The target is the sulfur relay protein TusB/DsrH from Pasteurellaceae: MLYTLSKAQYDLNELTPILAQITENDALVLWQDGVLLAVKYPQLFTKISHLFILTNDIEARGLSPLFKSITLTEFVKITETFYPQVAL

The starting binder is a nanobody, numbered sequentially along its chain rather than by an antibody scheme: EVQLVESGGGLVQPGGSLRLSCAASGFTIKKTTDIGWVRRAPGKGEELVARIQPLLDRTSYADSVKGRFTISADISKNTAYLQMNSLRVEDTAVYYCARLPTNPLDDSIDADYWGQGTLVTVSS

Folding the sequences together gives this model.
């Protein structure tokens, strides 16, 4: 599966169990305002094998990513490997 | 058991070329499998010279080898390759194939599995 996070704020009590279900057969992409979560709560994501952050959204917000970043073209390639998509 | 077996090392003159191979067994190289080539020269630390991330269609290289080395993988043959062109004396090292972890934070050379190494000697 491909999970996406696009919001700056989530209920961590609801989000944490969902992230714990992510396996090496899944991917998680942070994009739009979701890139802020990687700065605010980096510890949530350190155990996720296939975590990616959209470069365009990091740069637009003046952030320094701690995690691997990807282009839009690379994001398309991820959608071809991990499906269906689940927007959280 | 997981194994990576390097081959293709040897003695070559400066300006020459070599192609290293890394045959994997005990696991399948998939789009989600990151492979790297790490070299260790006498008296020096380890250097990640090339990395392939097939999921992203991404390759990356150390500045010392950019434009001269090319990493590739053939999933159908379960094998990764390092094409080394325009070789220099400073490229002399033992070259290791490594399966790299998909850790989102870490660009380190802290590999899951290592090959035995293959010696490349560049000398006139």
């Amino acid at each position: 599966m491909l999970y996406t996070l696009s919001k700056a704020q989530y209920d961590l009590n609801e989000l944490t169990p969902i992230l714990a279900q992510i396996t090496e057969n899944d991917a998680l992409v942070l994009w739009q305002d979701g890139v802020l979560l990687a700065v605010k709560y980096p510890q949530l994501f350190t155990k996720i094998s296939h975590l990616f952050i959209l470069t365009n959204d990091i740069e637009a917000r003046g952030l320094s990513p701690l995690f691997k970043s990807i282009t839009l073209t690379e994001f398309v390639k991820i959608t071809e490997t991990f499906y269906p998509q689940v927007a959280l | 058991e997981v194994q990576l077996v390097e081959s293709g090392g040897g003695l070559v003159q400066p300006g020459g070329s070599l192609r290293l191979s890394c045959a994997a067994s005990g696991f399948t190289i998939k789009k989600t499998t990151d492979i790297g080539w790490v070299r260790r020269a006498p008296g020096k630390g380890e250097e990640l010279v090339a990395r392939i991330q097939p999921l992203l269609d991404r390759t990356s290289y150390a500045d010392s080898v950019k434009g001269r080395f090319t990493i590739s993988a053939d999933i159908s043959k379960n094998t990764a390759y390092l094409q080394m062109n325009s070789l220099r004396v400073e490229d002399t090292a033992v070259y290791y194939c490594a399966r790299l972890p998909t850790n989102p934070l870490d660009d380190s050379i802290d590999a899951d599995y290592w090959g035995q190494g293959t010696l490349v000697t560049v000398s006139s």

The site combines a hydrophobic patch (target F52, I70, I78 and F82), the charged helix residues E74 and K77, and loop segments around H50 and from P65 to S69. The binder's CDR2 covers the patch and helix, CDR3 meets the loops, and CDR1 touches target H50 and F82. All structures here are computed, and each change in binding is a model's assessment of the interface, not a measurement. Substitutions are always in the binder, and the starting design is the first running best.

Trial 1. What happens with L55H and R58S together? Binder L55 rests on target F52, I78, T81 and F82, while R58 forms a salt bridge with target E74 and a hydrogen bond to the S69 backbone.

Result: Predicted binding is greatly reduced, and the binder cannot be placed reliably. Losing either the hydrophobic contact or the charge pair could be responsible.

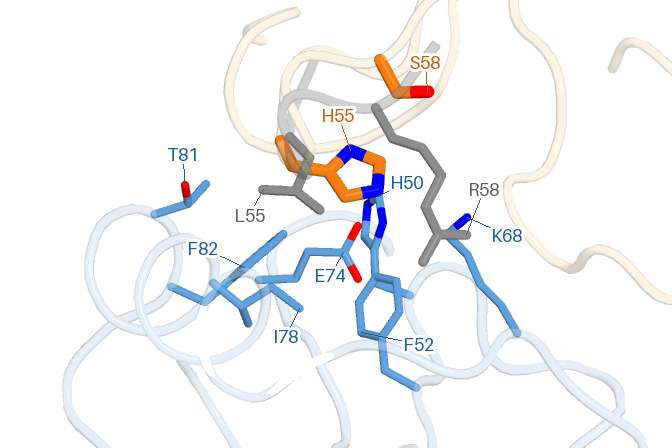
L55H and R58S near target F52, E74, I78 and F82, with old side chains gray, new ones orange and target residues blue. The close-ups each come from a single predicted structure, whose polar contacts are dashed; the text follows the consensus of the predictions, so the two can differ.

Trial 2. What does R58H do alone, replacing the arginine that reaches target E74 and S69?

Result: It is expected to reduce affinity sharply, and no dependable pose emerges. Histidine is shorter and mostly neutral, so it probably cannot maintain the salt bridge.

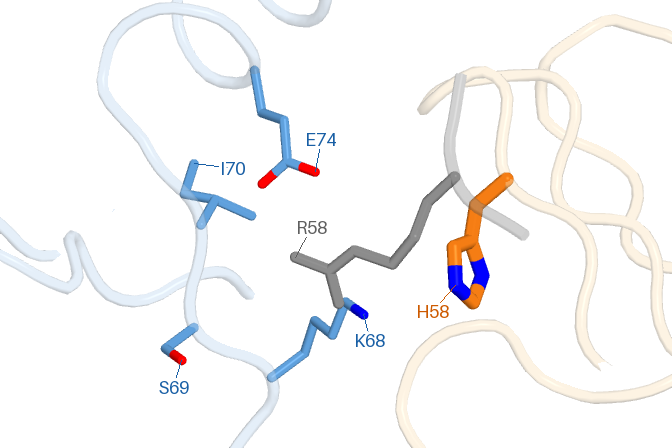
R58H beside target S69 and E74.

Trial 3. How does D34K fare, reversing a CDR1 charge that has no consistent target contact?

Result: Predicted binding is reduced. The lysine finds no regular partner either, while binder L55 loses target F52 and F82, and D57 stops packing against target K77. Repulsion from nearby target K68 may shift the binder.

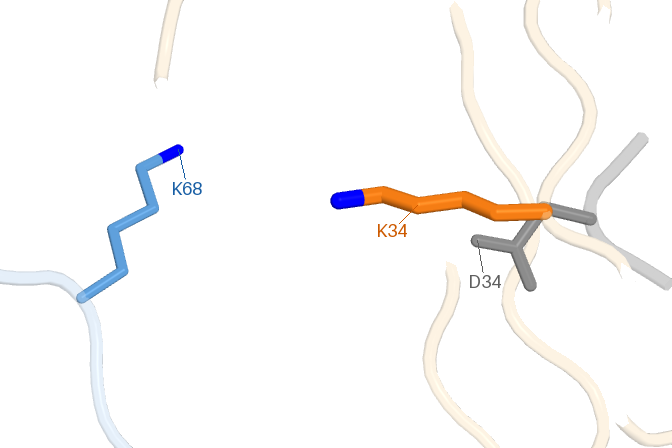
D34K with target K68.

Trial 4. What follows from P104L and L105I in CDR3? Binder P104 touches target L51 and F67 and shares a backbone hydrogen bond with K68; L105 lies against target T46, L66 and F67.

Result: Predicted binding is greatly improved, and this becomes the running best. L104 bonds through its backbone to target K68, I105 touches F67, and binder D34 and Q53 now engage K68 through a salt bridge and a hydrogen bond, respectively. Removing proline's constraint may let the loop settle differently, though this trial cannot separate the substitutions.

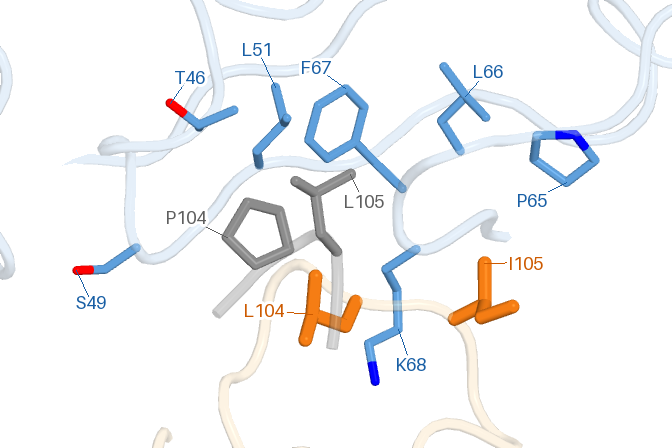
P104L and L105I among target L51, L66, F67 and K68.

Trial 5. What about N103Y with D106L? Binder N103 hydrogen-bonds to the backbones of target T46, I48 and K68, and D106 pairs with the charge of K68.

Result: The pair is expected to reduce affinity greatly, leaving the binding geometry uncertain. Tyrosine may be too large for asparagine's place, and leucine cannot form a salt bridge.

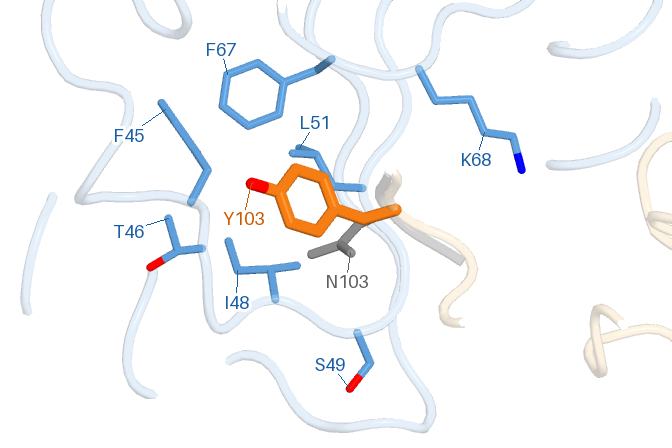
N103Y near target T46, I48 and K68.

Trial 6. How do T102V and I105Y behave together? Binder T102 hydrogen-bonds to target H50 and the S49 backbone, while I105 contacts target F67.

Result: Predicted binding falls steeply, with no trustworthy placement of the binder. The lost hydroxyl or the added aromatic bulk could matter, and this pair alone cannot say which.

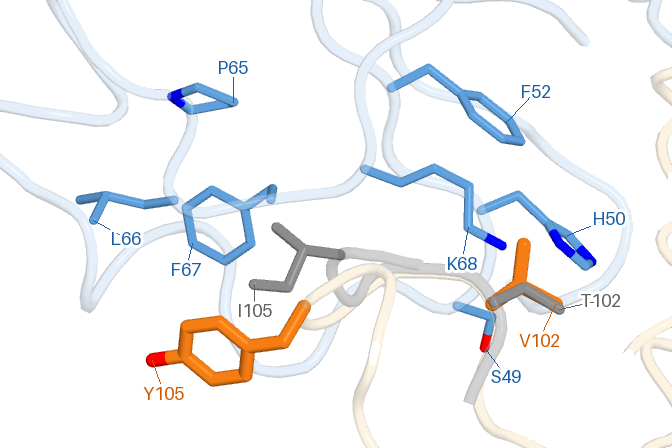
T102V and I105Y with target S49, H50 and F67.

Trial 7. Does side-chain branching matter in L104I, where the leucine bonds to target K68 through its backbone?

Result: Predicted binding is essentially unchanged, and L104 stays. Isoleucine makes the same backbone bond, which probably explains the tolerance.

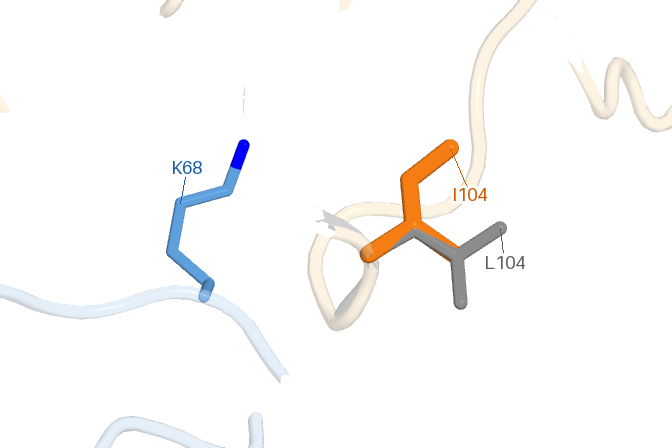
L104I beside target K68.

Trial 8. And what of branching in I105L, where the isoleucine packs only against target F67?

Result: This is expected to enhance affinity, and it joins the running best. The restored leucine spans target P65, L66 and F67, suggesting that its shape fits this loop better. P104L is now the only difference from the start, so it accounts for the net gain so far.

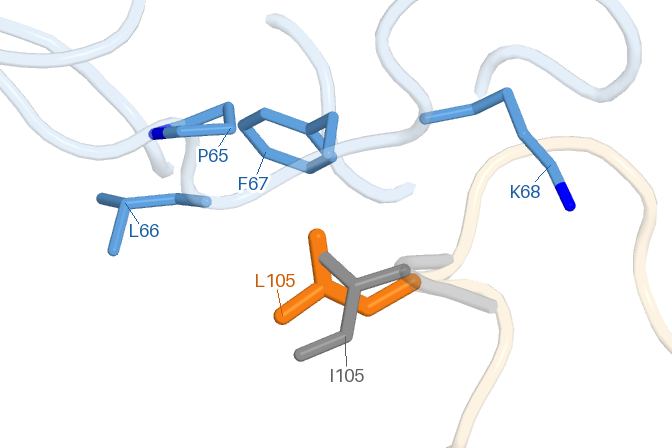
I105L alongside target P65, L66 and F67.

Trial 9. What comes of L56I with N103D? Binder L56 contacts target F52, K68, I70, E74 and I78; N103 touches target L51 and bonds to the backbones of T46, I48, S49 and K68.

Result: A large reduction in affinity is predicted. I56 loses F52 and K68, D103 only grazes the target, and binder L104 and D106 lose their bonds to K68. Aspartate lacks the amide that donates hydrogen bonds to backbone carbonyls, a plausible cause, although L56I may contribute.

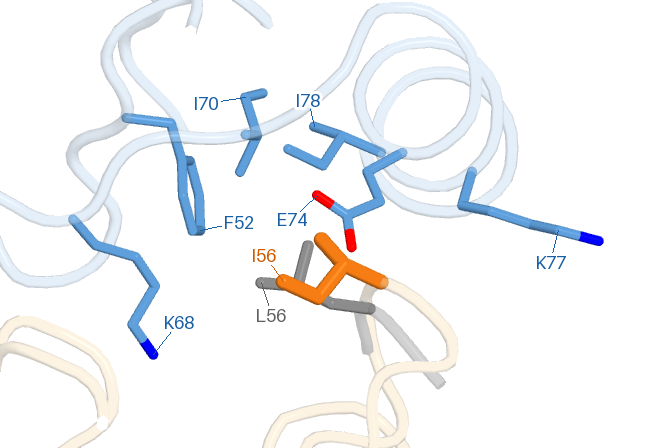
L56I among target F52, I70, E74 and I78.

Trial 10. How does CDR1 respond to T32S and D34Y? Binder T32 leans on target F82, and D34 forms a salt bridge with target K68.

Result: Predicted binding is much reduced, and the complex is too uncertain to read contacts from. Tyrosine removes a charge and serine a methyl group, so either could be at fault.

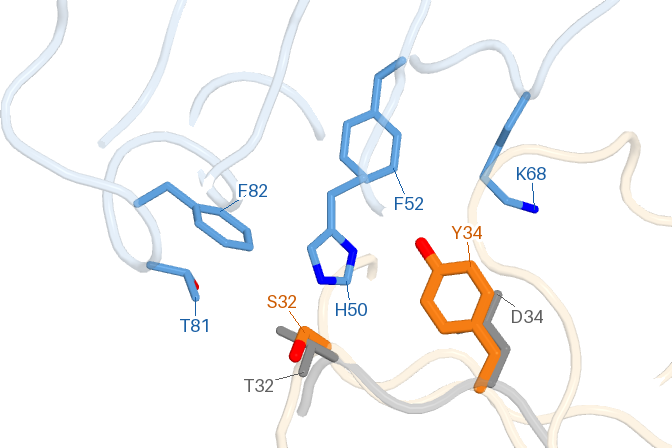
T32S and D34Y near target H50, K68 and F82.

Trial 11. What does D106V do to a position that pairs with the charge of target K68?

Result: It is expected to reduce affinity greatly. Valine scarcely reaches the lysine. Although binder L104 gains a backbone-to-backbone bond with K68, Q53 loses its hydrogen bond there and L55 loses target I78 and F82. The salt bridge seems to help position the wider interface.

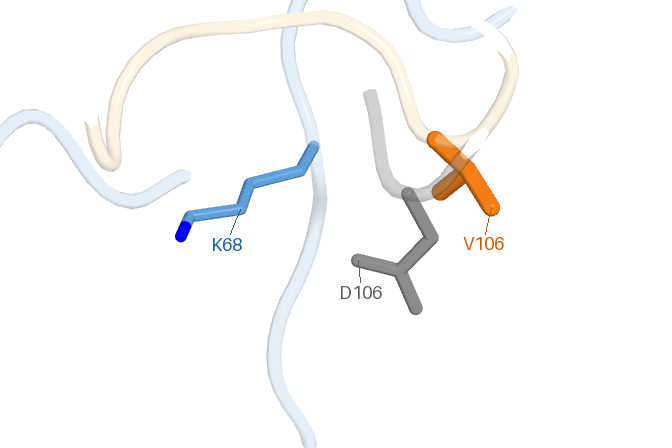
D106V next to target K68.

Trial 12. What happens when L104W enlarges the residue whose backbone bonds to target K68?

Result: Predicted binding is reduced. Tryptophan lies against target T46, L66 and F67, but the K68 bond disappears, as does binder N103's backbone bond to target S49. The added packing apparently comes at the cost of the loop's alignment.

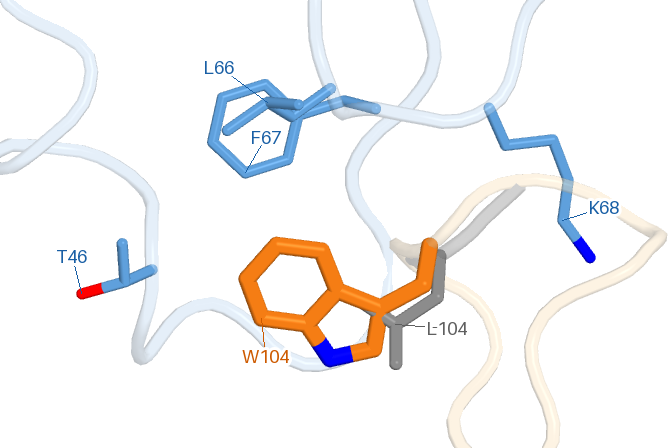
L104W with target T46, L66, F67 and K68.

Trial 13. How does T102V fare alongside L105P? Binder T102 packs against target H50 and bonds to it and to S49, while L105 covers target P65, L66 and F67.

Result: Predicted binding is improved, and both substitutions enter the running best. V102 packs against target H50 and F52 and bonds through its backbone to K68; P105 keeps L66 and F67. Some contacts go, including binder L56's with F52. Valine may suit the aromatic surface and proline may steady the loop, but neither is tested alone. Tyrosine now looks the likelier problem in trial 6.

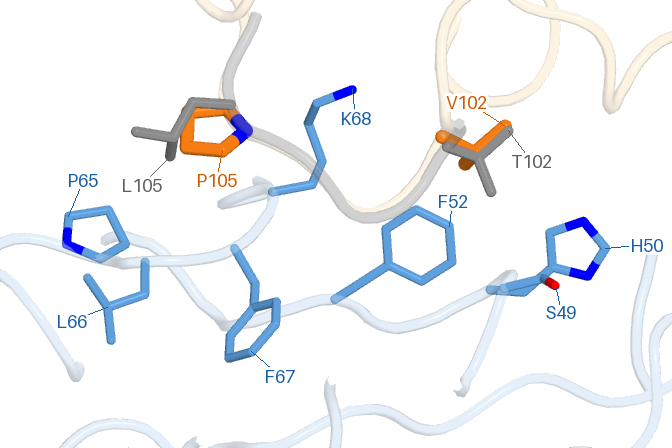
T102V and L105P near target H50, F52, L66 and F67.

Trial 14. What is the effect of K31Y with R58H? Binder K31 just brushes target T81, and R58 holds target E74 and the S69 backbone.

Result: Expected affinity drops sharply. Y31 packs against T81, but H58 hardly meets E74, and binder D34 loses its salt bridge to target K68. Given trial 2, losing the arginine is the likelier cause.

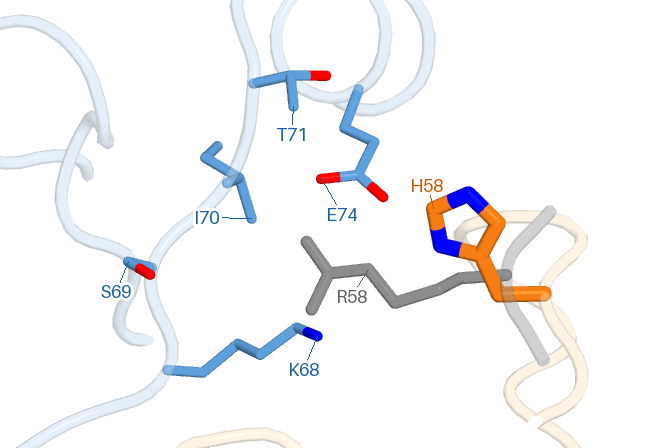
R58H among target K68, S69 and E74.

Trial 15. What if D106A puts a small side chain in place of the aspartate paired with target K68?

Result: Predicted binding is greatly reduced. Alanine makes little contact with K68, and binder L104 loses its backbone bond there. Since alanine and valine both fare poorly, the missing charge is a better explanation than crowding.

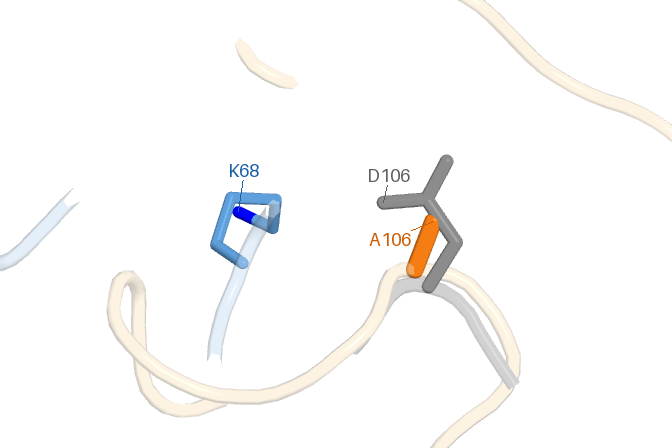
D106A beside target K68.

Trial 16. What do R58Q and P105R do together? Binder R58 bonds to target E74 and S69, and P105 sits against target L66 and F67.

Result: They are expected to reduce affinity greatly. Q58 hydrogen-bonds to target K68 and E74, R105 keeps only L66, and binder D34 loses its salt bridge. Neutral glutamine may be a poor replacement for a charge, and arginine a poor match for a hydrophobic surface.

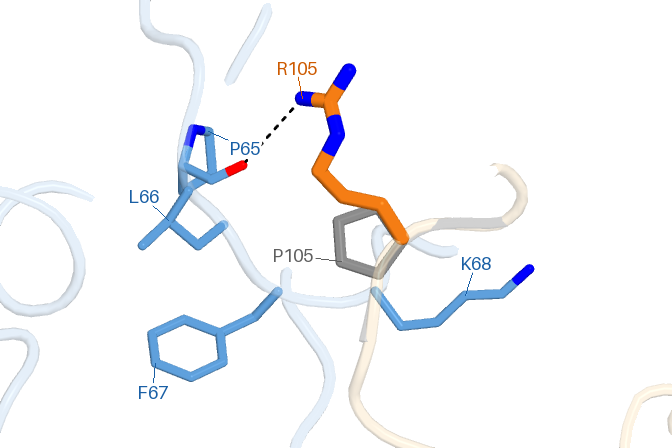
P105R alongside target P65, L66 and F67.

The best design overall comes from trial 13. It carries T102V, P104L and L105P, and its predicted binding is greatly improved over the start, with a confidently modelled interface.

Its sequence is: EVQLVESGGGLVQPGGSLRLSCAASGFTIKKTTDIGWVRRAPGKGEELVARIQPLLDRTSYADSVKGRFTISADISKNTAYLQMNSLRVEDTAVYYCARLPVNLPDDSIDADYWGQGTLVTVSS

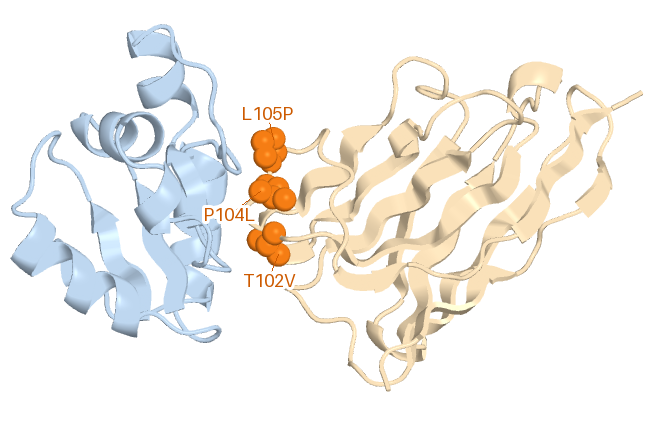
The whole final complex, with the target pale blue, the binder pale orange and side chains that differ from the start as orange spheres.

What, then, does this target want from a binder? The predictions favor surrounding target K68 with acidic side chains at binder 34 and 106, a hydrogen bond from Q53, and backbone bonds from positions 102 to 104. They favor arginine at binder 58 for target E74 and, on evidence from paired substitutions, asparagine at 103 for the target backbone near I48. Binder L55 and L56 cover the hydrophobic patch and D57 pairs with target K77, though none is varied alone.

In CDR3, the predictions favor modest nonpolar side chains: leucine or isoleucine at 104, and valine at 102 together with proline at 105. They disfavor removing the charge at 58 or 106, reversing it at 34, and placing proline or tryptophan at 104. Less certainly, they also argue against tyrosine or arginine at 105.